# Mutating a nanobody against ribosomal protein uS10

The target is small ribosomal subunit protein uS10.

Target sequence: MAKQKIRIRLKAYDHRILDQSAEKIVETAKRSGASVSGPIPLPTEKSVYTILRAVHKYKDSREQFEMRTHKRLIDIVNPTPQTVDALMRLDLPSGVDIEIKL

Starting nanobody, numbered sequentially rather than by an antibody scheme: EVQLVESGGGLVKPGGSLRLSCAASGFEFSLYPMAWFRQAPGKEREFVSAIRPSGSTEYARSVKGRFTISRDNAKNSLYLQMNSLRAEDTAVYYCAASNRIRARYTEEYFDYWGQGTLVTVSS

Folding the sequences together gives this model.
């Protein structure tokens, strides 16, 4: 019988709320009796936007804006329905995107 | 391969009852939040009811008190008992499963869908 595993991907622009959320997820899963692997940092995604502005009659100017998406991976091994329910009820900051894969 | 297969639809008179079933396979059913959605002709698909892995339930306001969602984890089956049916309940009913831990009950949060079963409430 293959062991059941939940793979959780967390994404956020703010790495601090991401790490706090990952810690809460790990603690919650362990409390339900499941085993946990991670959180593992995944490569940060960057989006760079260049805006060309003509704000001066003699010169153009440029500004660059960078958005970083931080990511974490958590594996929960042998979860129960109670594990999933507890994770669904967990109070996490807005701005953290959570994806569960079985 | 994930499969959701609805059954139990049909024609029923107003005030009648009907029980929908959804057979699930290809995943650990007991761990997934499950839901029913419906789509009436000319309308967008709308939420009907949801049930969490532990058994807690939620209902759209329009069906609360008349519909009962349930699951049987041993049979990998989801059910919707529909009582006091009305003409406005006429729709194709879909079984859905979410693989998101913080799913909202809108269709973009559900990744697996059945083909639907038609319920017609008519005199």
């Amino acid at each position: 019988m293959a062991k059941q595993k939940i793979r959780i991907r967390l994404k956020a622009y703010d790495h601090r709320i991401l790490d706090q959320s990952a810690e809460k997820i790990v603690e919650t899963a362990k409390r339900s009796g499941a085993s946990v692997s991670g959180p593992i940092p995944l490569p940060t995604e960057k989006s760079v936007y260049t805006i060309l502005r003509a704000v001066h009659k003699y010169k153009d100017s440029r500004e660059q804006f960078e958005m970083r998406t931080h990511k974490r991976l958590i594996d929960i091994v042998n979860p129960t329905p109670q594990t999933v329910d507890a994770l669904m009820r967990l109070d996490l900051p807005s701005g953290v995107d959570i994806e569960i894969k079985l | 391969e994930v499969q959701l297969v609805e059954s139990g639809g049909g024609l029923v008179k107003p005030g009648g009852s009907l029980r929908l079933s959804c057979a699930a396979s290809g995943f650990e059913f007991s761990l997934y939040p499950m839901a029913w959605f419906r789509q009436a002709p000319g309308k967008e698909r709308e939420f009907v009811s949801a049930i969490r892995p532990s058994g807690s339930t939620e209902y759209a306001r329009s069906v609360k008190g008349r519909f009962t969602i349930s699951r049987d984890n041993a049979k990998n089956s989801l059910y919707l008992q529909m009582n006091s049916l009305r003409a406005e309940d006429t729709a194709v009913y879909y079984c859905a499963a979410s693989n998101r831990i913080r799913a909202r009950y809108t269709e973009e949060y559900f990744d697996y869908w059945g083909q639907g079963t038609l319920v017609t409430v008519s005199s």

All structures and binding outcomes here are computed rather than measured.

## S54V and S56R

Both serines sit in the binder's CDR2, where S54 hydrogen-bonds to target D85 and S56 only grazes it. Judged against the starting design, the mutant's predicted hold on the target is firmer, and it becomes the current lead.

V54 gives up the hydrogen bond but rests against target P81 and D85, while R56 finds no stable partner. In CDR3, binder N99 moves its backbone pairing from target I100 to L102. Nonpolar contact with the proline may help, though the two mutations are not separated here.

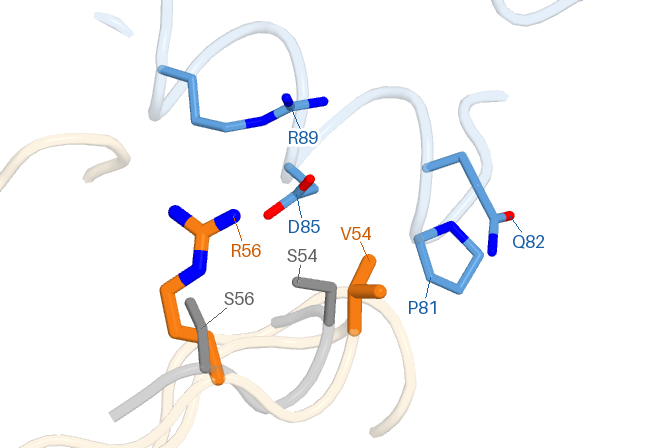
S54V and S56R beside target P81, Q82, D85 and R89, with old side chains gray, new ones orange and target residues blue. Dashes in these pictures mark polar contacts in a single prediction; some don't hold up in repeat predictions, and the text doesn't count them.

## P33E and I101D

P33 in CDR1 touches target M88. I101 in CDR3 nestles among target I6, V84, L87, M88, I100 and L102, and pairs with the I100 backbone. If both mutations are introduced, the predicted verdict for binding is severe impairment, so the lead stands.

The mutant cannot be placed reliably on the target. Burying a carboxylate among the hydrophobic neighbors of position 101 is probably costly, although E33 could also contribute.

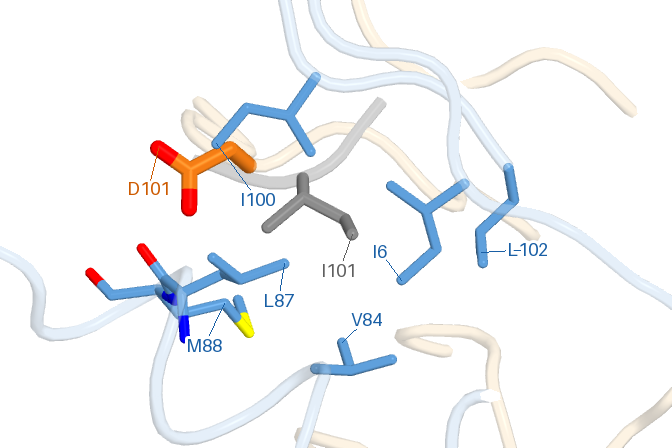
I101D, overlaid on the earlier design's pose, among target I6, V84, L87, M88, I100 and L102.

## V54G

This mutation removes the binder side chain that lies against target P81 and D85. Predicted binding moves in neither direction to speak of, and valine stays.

G54 hydrogen-bonds to target D85 through its backbone, which may offset the lost packing.

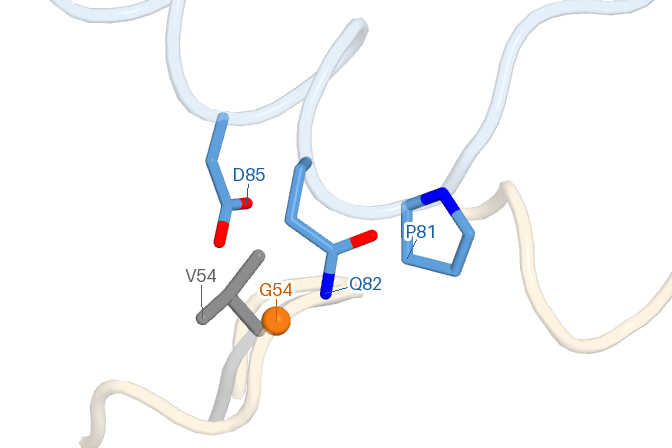
V54G beside target P81, Q82 and D85.

## E28N

E28 in CDR1 makes only glancing contact with target Q4. Next to the current lead, the E28N mutant is predicted to bind worse, and it is set aside.

N28 gains a hydrogen bond to target Q4, but binder L31 trades Q4 for target I6, binder I101 loses I6, and binder N99 switches its backbone pairing back to target I100. The rearrangement may cost more than the new bond returns.

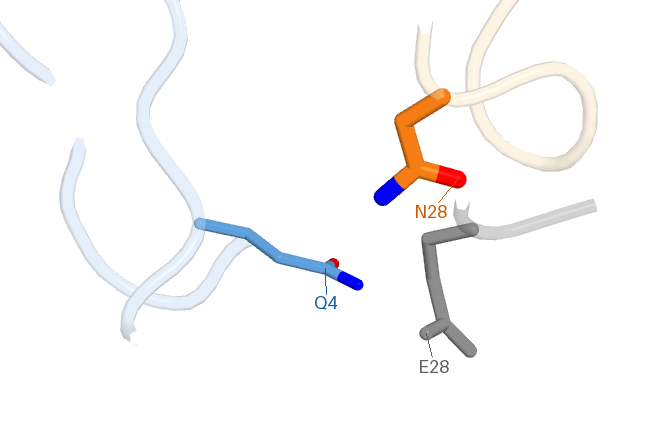
E28N beside target Q4.

## R100W

R100 in CDR3 brushes target I100 and K101. With R100W in place, the binder roughly matches the current lead in predicted binding, and arginine is retained.

The tryptophan lies against target E99 and K101, and binder N99 also reaches K101. These charged, flexible side chains presumably offer an aromatic ring little useful burial.

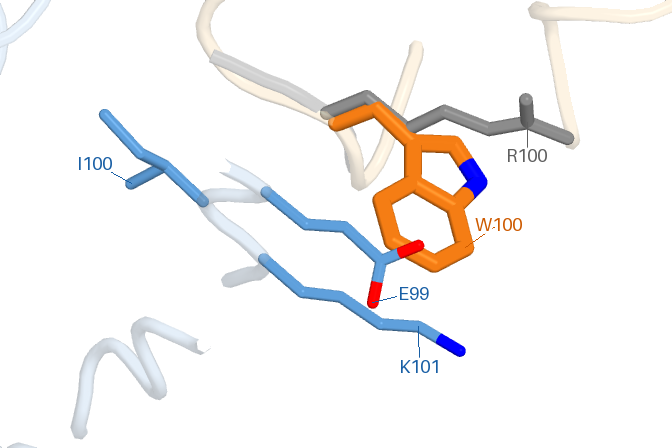
R100W beside target E99, I100 and K101.

## L31D and V54A

L31 in CDR1 fits among target Q4, P79, T80, P81, V84 and L102, while binder V54 touches P81 and D85. This mutant is one to drop, as it is predicted to bind far worse.

No dependable binding pose emerges. Since this lead tolerates glycine at 54, suspicion falls on the charge placed in the leucine's largely nonpolar site, but the pair alone cannot establish that.

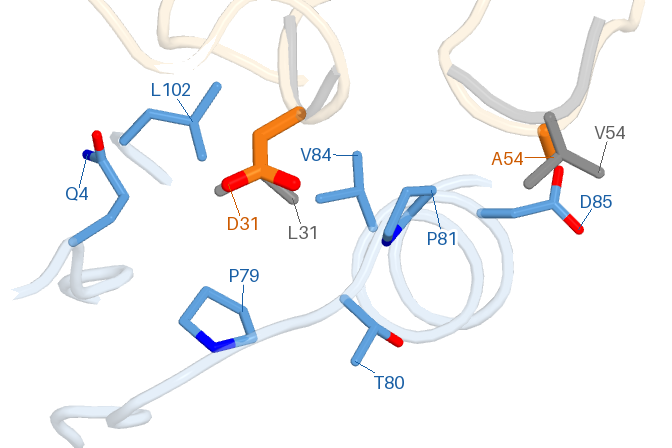
L31D and V54A, overlaid on the earlier design's pose, with target Q4, P79, T80, P81, V84, D85 and L102.

## R52N

R52 in CDR2 leans on target M88. Judged against the current lead, the R52N mutant's modelled grip is firmer, and the mutation is carried forward.

N52 keeps the M88 contact and adds a hydrogen bond to target D85. Its neighbors gain too: binder V54 reaches target Q82, and binder R56 now forms a salt bridge with D85. The shorter, neutral side chain seems to let CDR2 settle against the target helix.

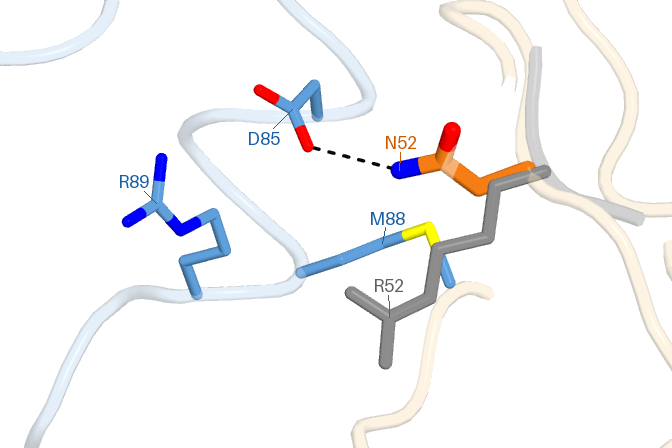
R52N beside target D85, M88 and R89.

## V54S and R56S

These mutations restore the binder's original serines. V54 currently touches target P81, Q82 and D85, and R56 bridges to D85 while lying against target R89. With both serines back, the computed verdict is a large impairment, and the lead is unchanged.

S54 hydrogen-bonds to D85 again but leaves P81 and Q82 uncovered, and S56 hardly reaches D85. A serine hydrogen bond apparently cannot replace the packing and salt bridge together.

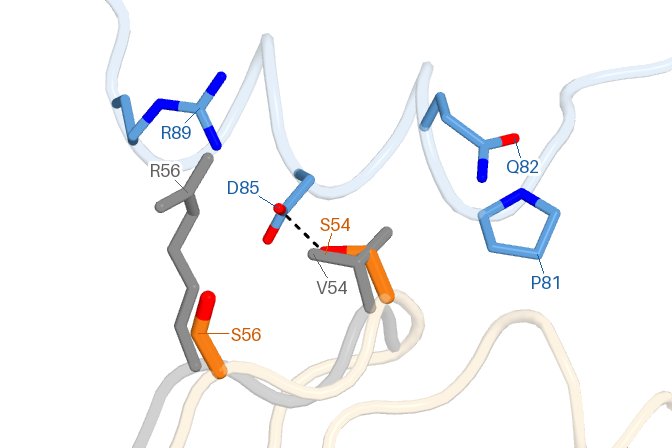
V54S and R56S beside target P81, Q82, D85 and R89.

## V54N and I101L

Binder V54 covers target P81, Q82 and D85, and binder I101 fills the pocket lined by I6, V84, L87, M88, I100 and L102. For this pair, the direction of predicted binding is steeply downward, and neither mutation is kept.

N54 hydrogen-bonds to D85 but loses P81 and Q82, and binder R56 loses its salt bridge. L101 keeps the backbone pairing yet no longer touches target I6 or L87. Both sites lose contacts, so either mutation could be responsible.

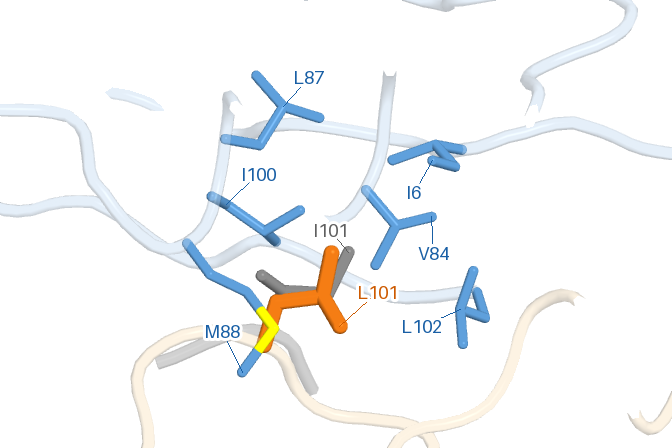
I101L among target I6, V84, L87, M88, I100 and L102.

## L31D

Binder L31, which in this lead touches target Q4, P79, T80, P81 and V84, now changes alone. Next to the current lead, the mutant is expected to bind far worse, so leucine stays.

Again there is no trustworthy pose, and this time the aspartate is sufficient to cause the loss. It would probably have to shed water to enter a site with no compensating positive charge.

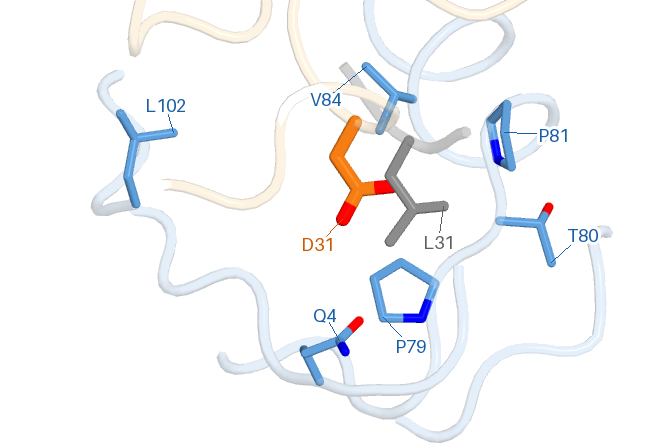
L31D with target Q4, P79, T80, P81, V84 and L102.

## V54G alongside N52

Glycine again replaces binder V54, which now touches target Q82 as well as P81 and D85. With V54G in place, the binder is predicted to underperform the current lead, and valine is retained.

G54 only skims P81 and D85, and binder R56 stops packing against D85. The same mutation is neutral before R52N, which suggests that valine matters more once the loop is better seated. Tolerance at a position can depend on its neighbors.

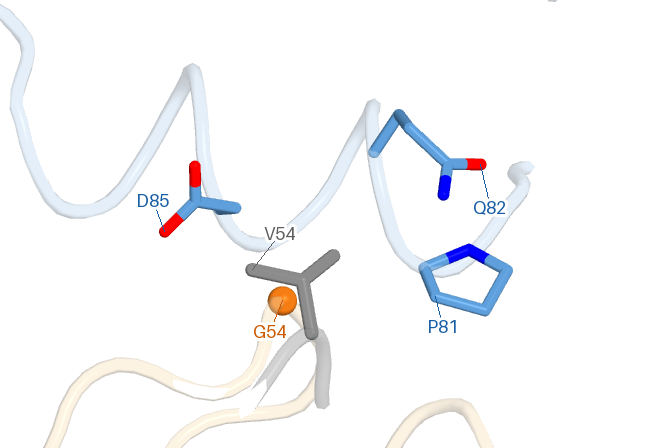
V54G with target P81, Q82 and D85.

## P33S and N99A

P33 in CDR1 rests on target V84 and M88, and N99 in CDR3 pairs backbone to backbone with target L102. This mutant is a keeper: it is predicted to bind better and becomes the current lead.

S33 scarcely touches M88, and A99 preserves the pairing. The gains lie elsewhere. Binder L31 picks up target L102, which binder I101 releases, and binder R102 adds hydrogen bonds to the backbone of target L87 and M88. Smaller residues may let the loops fit more closely, though neither mutation can be credited alone.

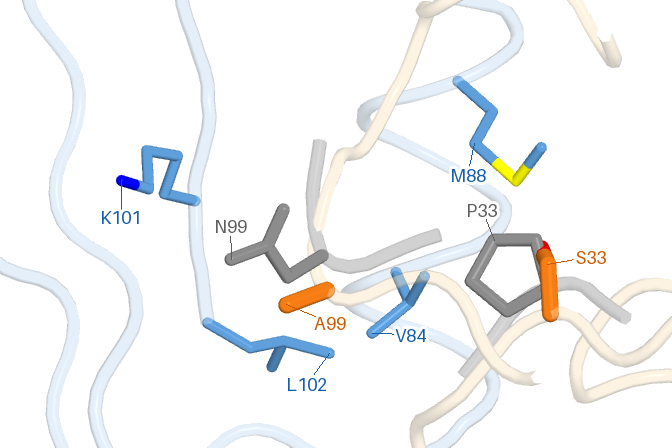
P33S and N99A with target V84, M88, K101 and L102.

## F27E and R102A

F27 in CDR1 has no lasting target contact. R102 in CDR3 hydrogen-bonds to the backbone of target L87, M88 and L90, and lies against L87, M88 and I100. If both are changed, the predicted verdict is heavy impairment, and the mutant is discarded.

E27 gains a salt bridge to target K3, but A102 keeps only a trace of contact with M88, and binder A99 loses its backbone pairing. Losing the arginine's bonds at the end of the helix is a likely cause, although replacing F27 could also disturb the fold of CDR1.

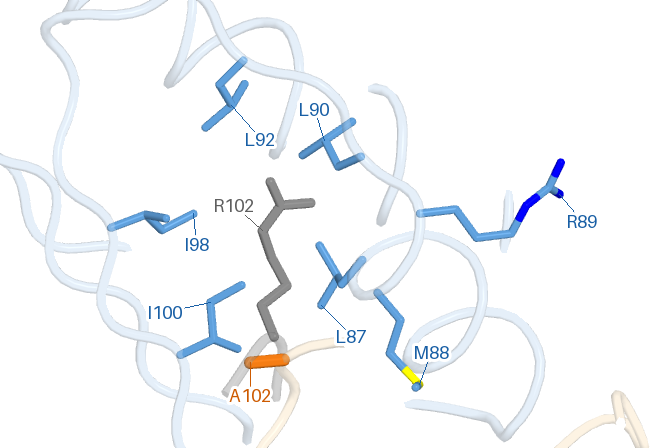
R102A with target L87, M88, R89, L90, L92, I98 and I100.

## S33L

Binder S33 sits just within reach of target M88. For S33L, the direction of predicted binding is downward, and serine stays.

Leucine makes no more of M88 than serine does, while binder R102 loses its packing against target L87 and M88 and its hydrogen bond to M88. The extra bulk seems to unsettle the arginine without adding anything of its own.

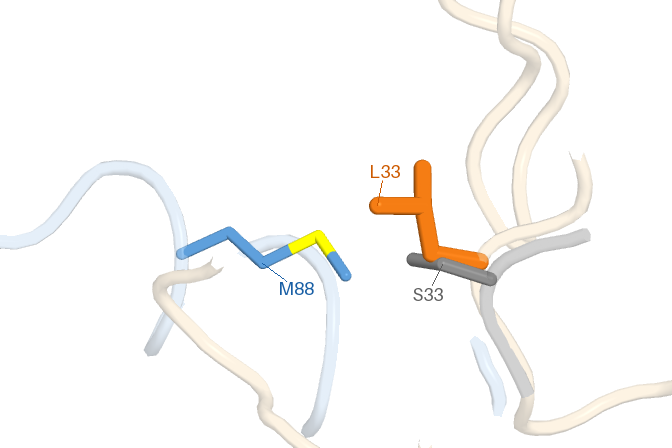
S33L beside target M88.

## S33I and P53K

Binder S33 lightly touches target M88, and P53 in CDR2 sits against target P81, V84 and M88. Next to the current lead, this mutant is predicted to bind much worse, and it is not taken forward.

Its pose is too uncertain to read contacts from. Lysine would put a charge against a nonpolar helix face and remove the proline's restraint on the loop, while isoleucine adds bulk at 33. Either could contribute.

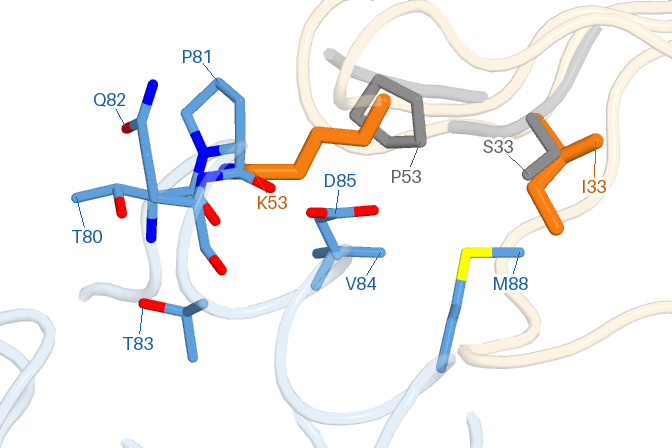
S33I and P53K, overlaid on the earlier design's pose, with target T80 through D85 and M88.

## R56D

Binder R56 forms a salt bridge with target D85 but also lies near the like charge of target R89. With the charge reversed, the binder underperforms the current lead in predicted binding, so arginine remains.

D56 bridges to R89 but now sits near the negative D85, and binder N52 loses its hydrogen bond to that aspartate. D85 appears to be the more valuable partner, perhaps because so much of CDR2 gathers around it.

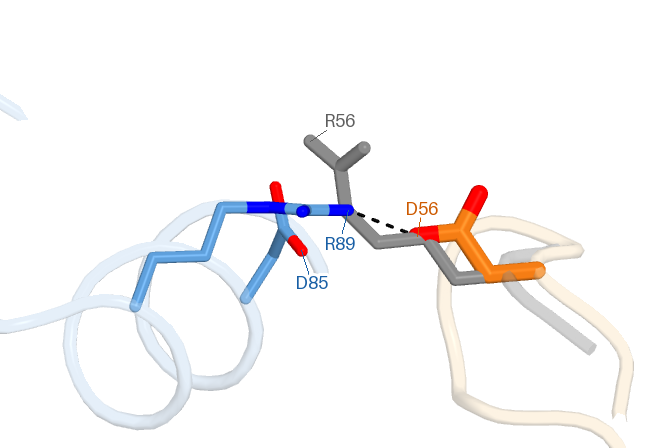
R56D with target D85 and R89.

## A99S

Binder A99 meets target L102 through backbone hydrogen bonding. The A99S mutant brings no clear predicted gain or loss, and alanine is kept.

S99 makes the same pairing, as one would expect of a main-chain contact when one small side chain replaces another.

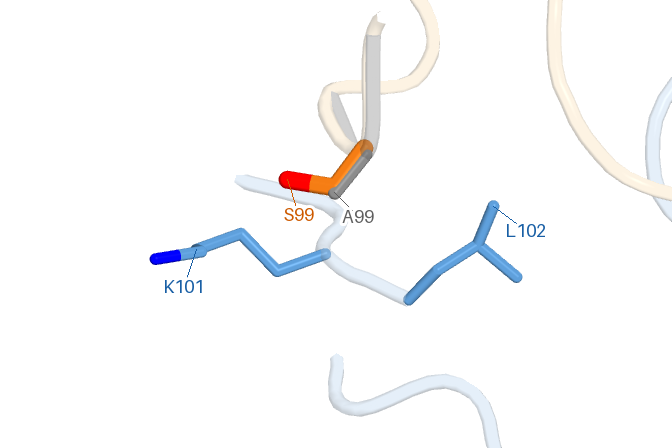
A99S beside target K101 and L102.

## L31M and I101L

Binder L31 touches target Q4, P79, T80, P81, V84 and L102, and binder I101 touches I6, V84, L87, M88 and I100. Judged against the current lead, the mutant's predicted hold is far looser, and it is set aside.

M31 loses Q4 and L101 loses M88. Binder R102 also gives up its hydrogen bonds to target L87 and M88. Both mutations preserve hydrophobicity, so shape probably matters. Both mutants containing I101L fare badly, but it is never tested alone.

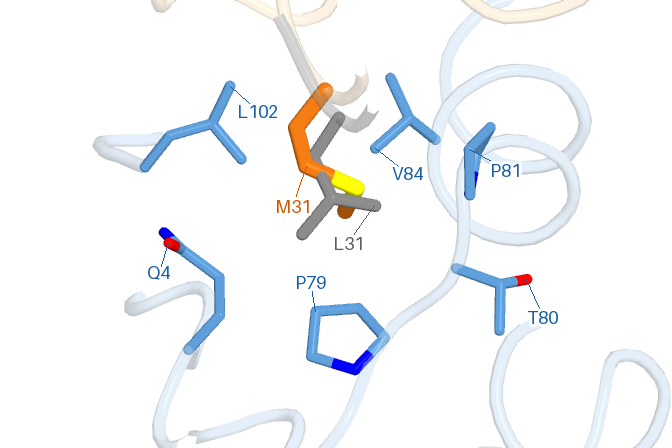
L31M among target Q4, P79, T80, P81, V84 and L102.

## The final design: P33S, R52N, S54V, S56R and N99A

The best design overall is the lead established by P33S and N99A. It is predicted to bind far better than the starting nanobody, and its interface is modelled with confidence.

Final sequence: EVQLVESGGGLVKPGGSLRLSCAASGFEFSLYSMAWFRQAPGKEREFVSAINPVGRTEYARSVKGRFTISRDNAKNSLYLQMNSLRAEDTAVYYCAASARIRARYTEEYFDYWGQGTLVTVSS

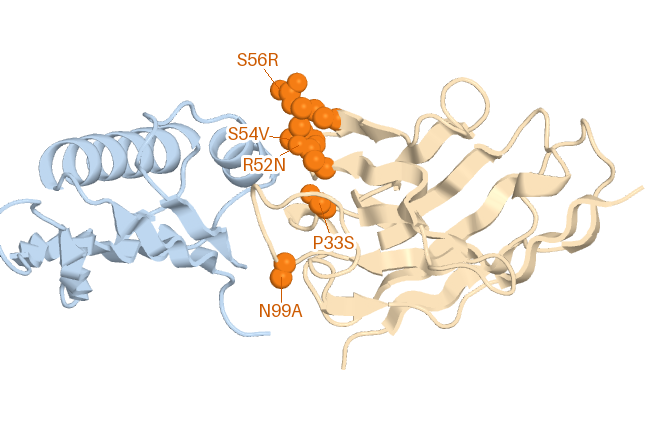
The final complex, with the target pale blue, the binder pale orange and side chains that differ from the start as orange spheres.

## What uS10 wants from a binder

The predictions favor well-fitted hydrophobic side chains at binder positions 31 and 101: leucine against target P79 through P81, V84 and L102, and isoleucine between the target's helix and strands. Binder residues 99 and 101 pair with the backbone of target L102 and I100, with alanine or serine serving about equally at 99. Arginine at binder 102 supplies hydrogen bonds to the backbone at the helix's end.

In CDR2, they favor N52 and a positive R56 directed at target D85, with P53 and V54 covering the adjacent helix surface. A small residue such as serine suits binder position 33.

They argue against aspartate at binder 31 or 56, asparagine at 28 and leucine at 33. Double mutants also caution, less directly, against charge at 53 or 101, removing the arginine at 102, and even conservative swaps at 31 and 101. An added hydrogen bond or salt bridge tends not to improve predicted binding when the central contacts loosen with it.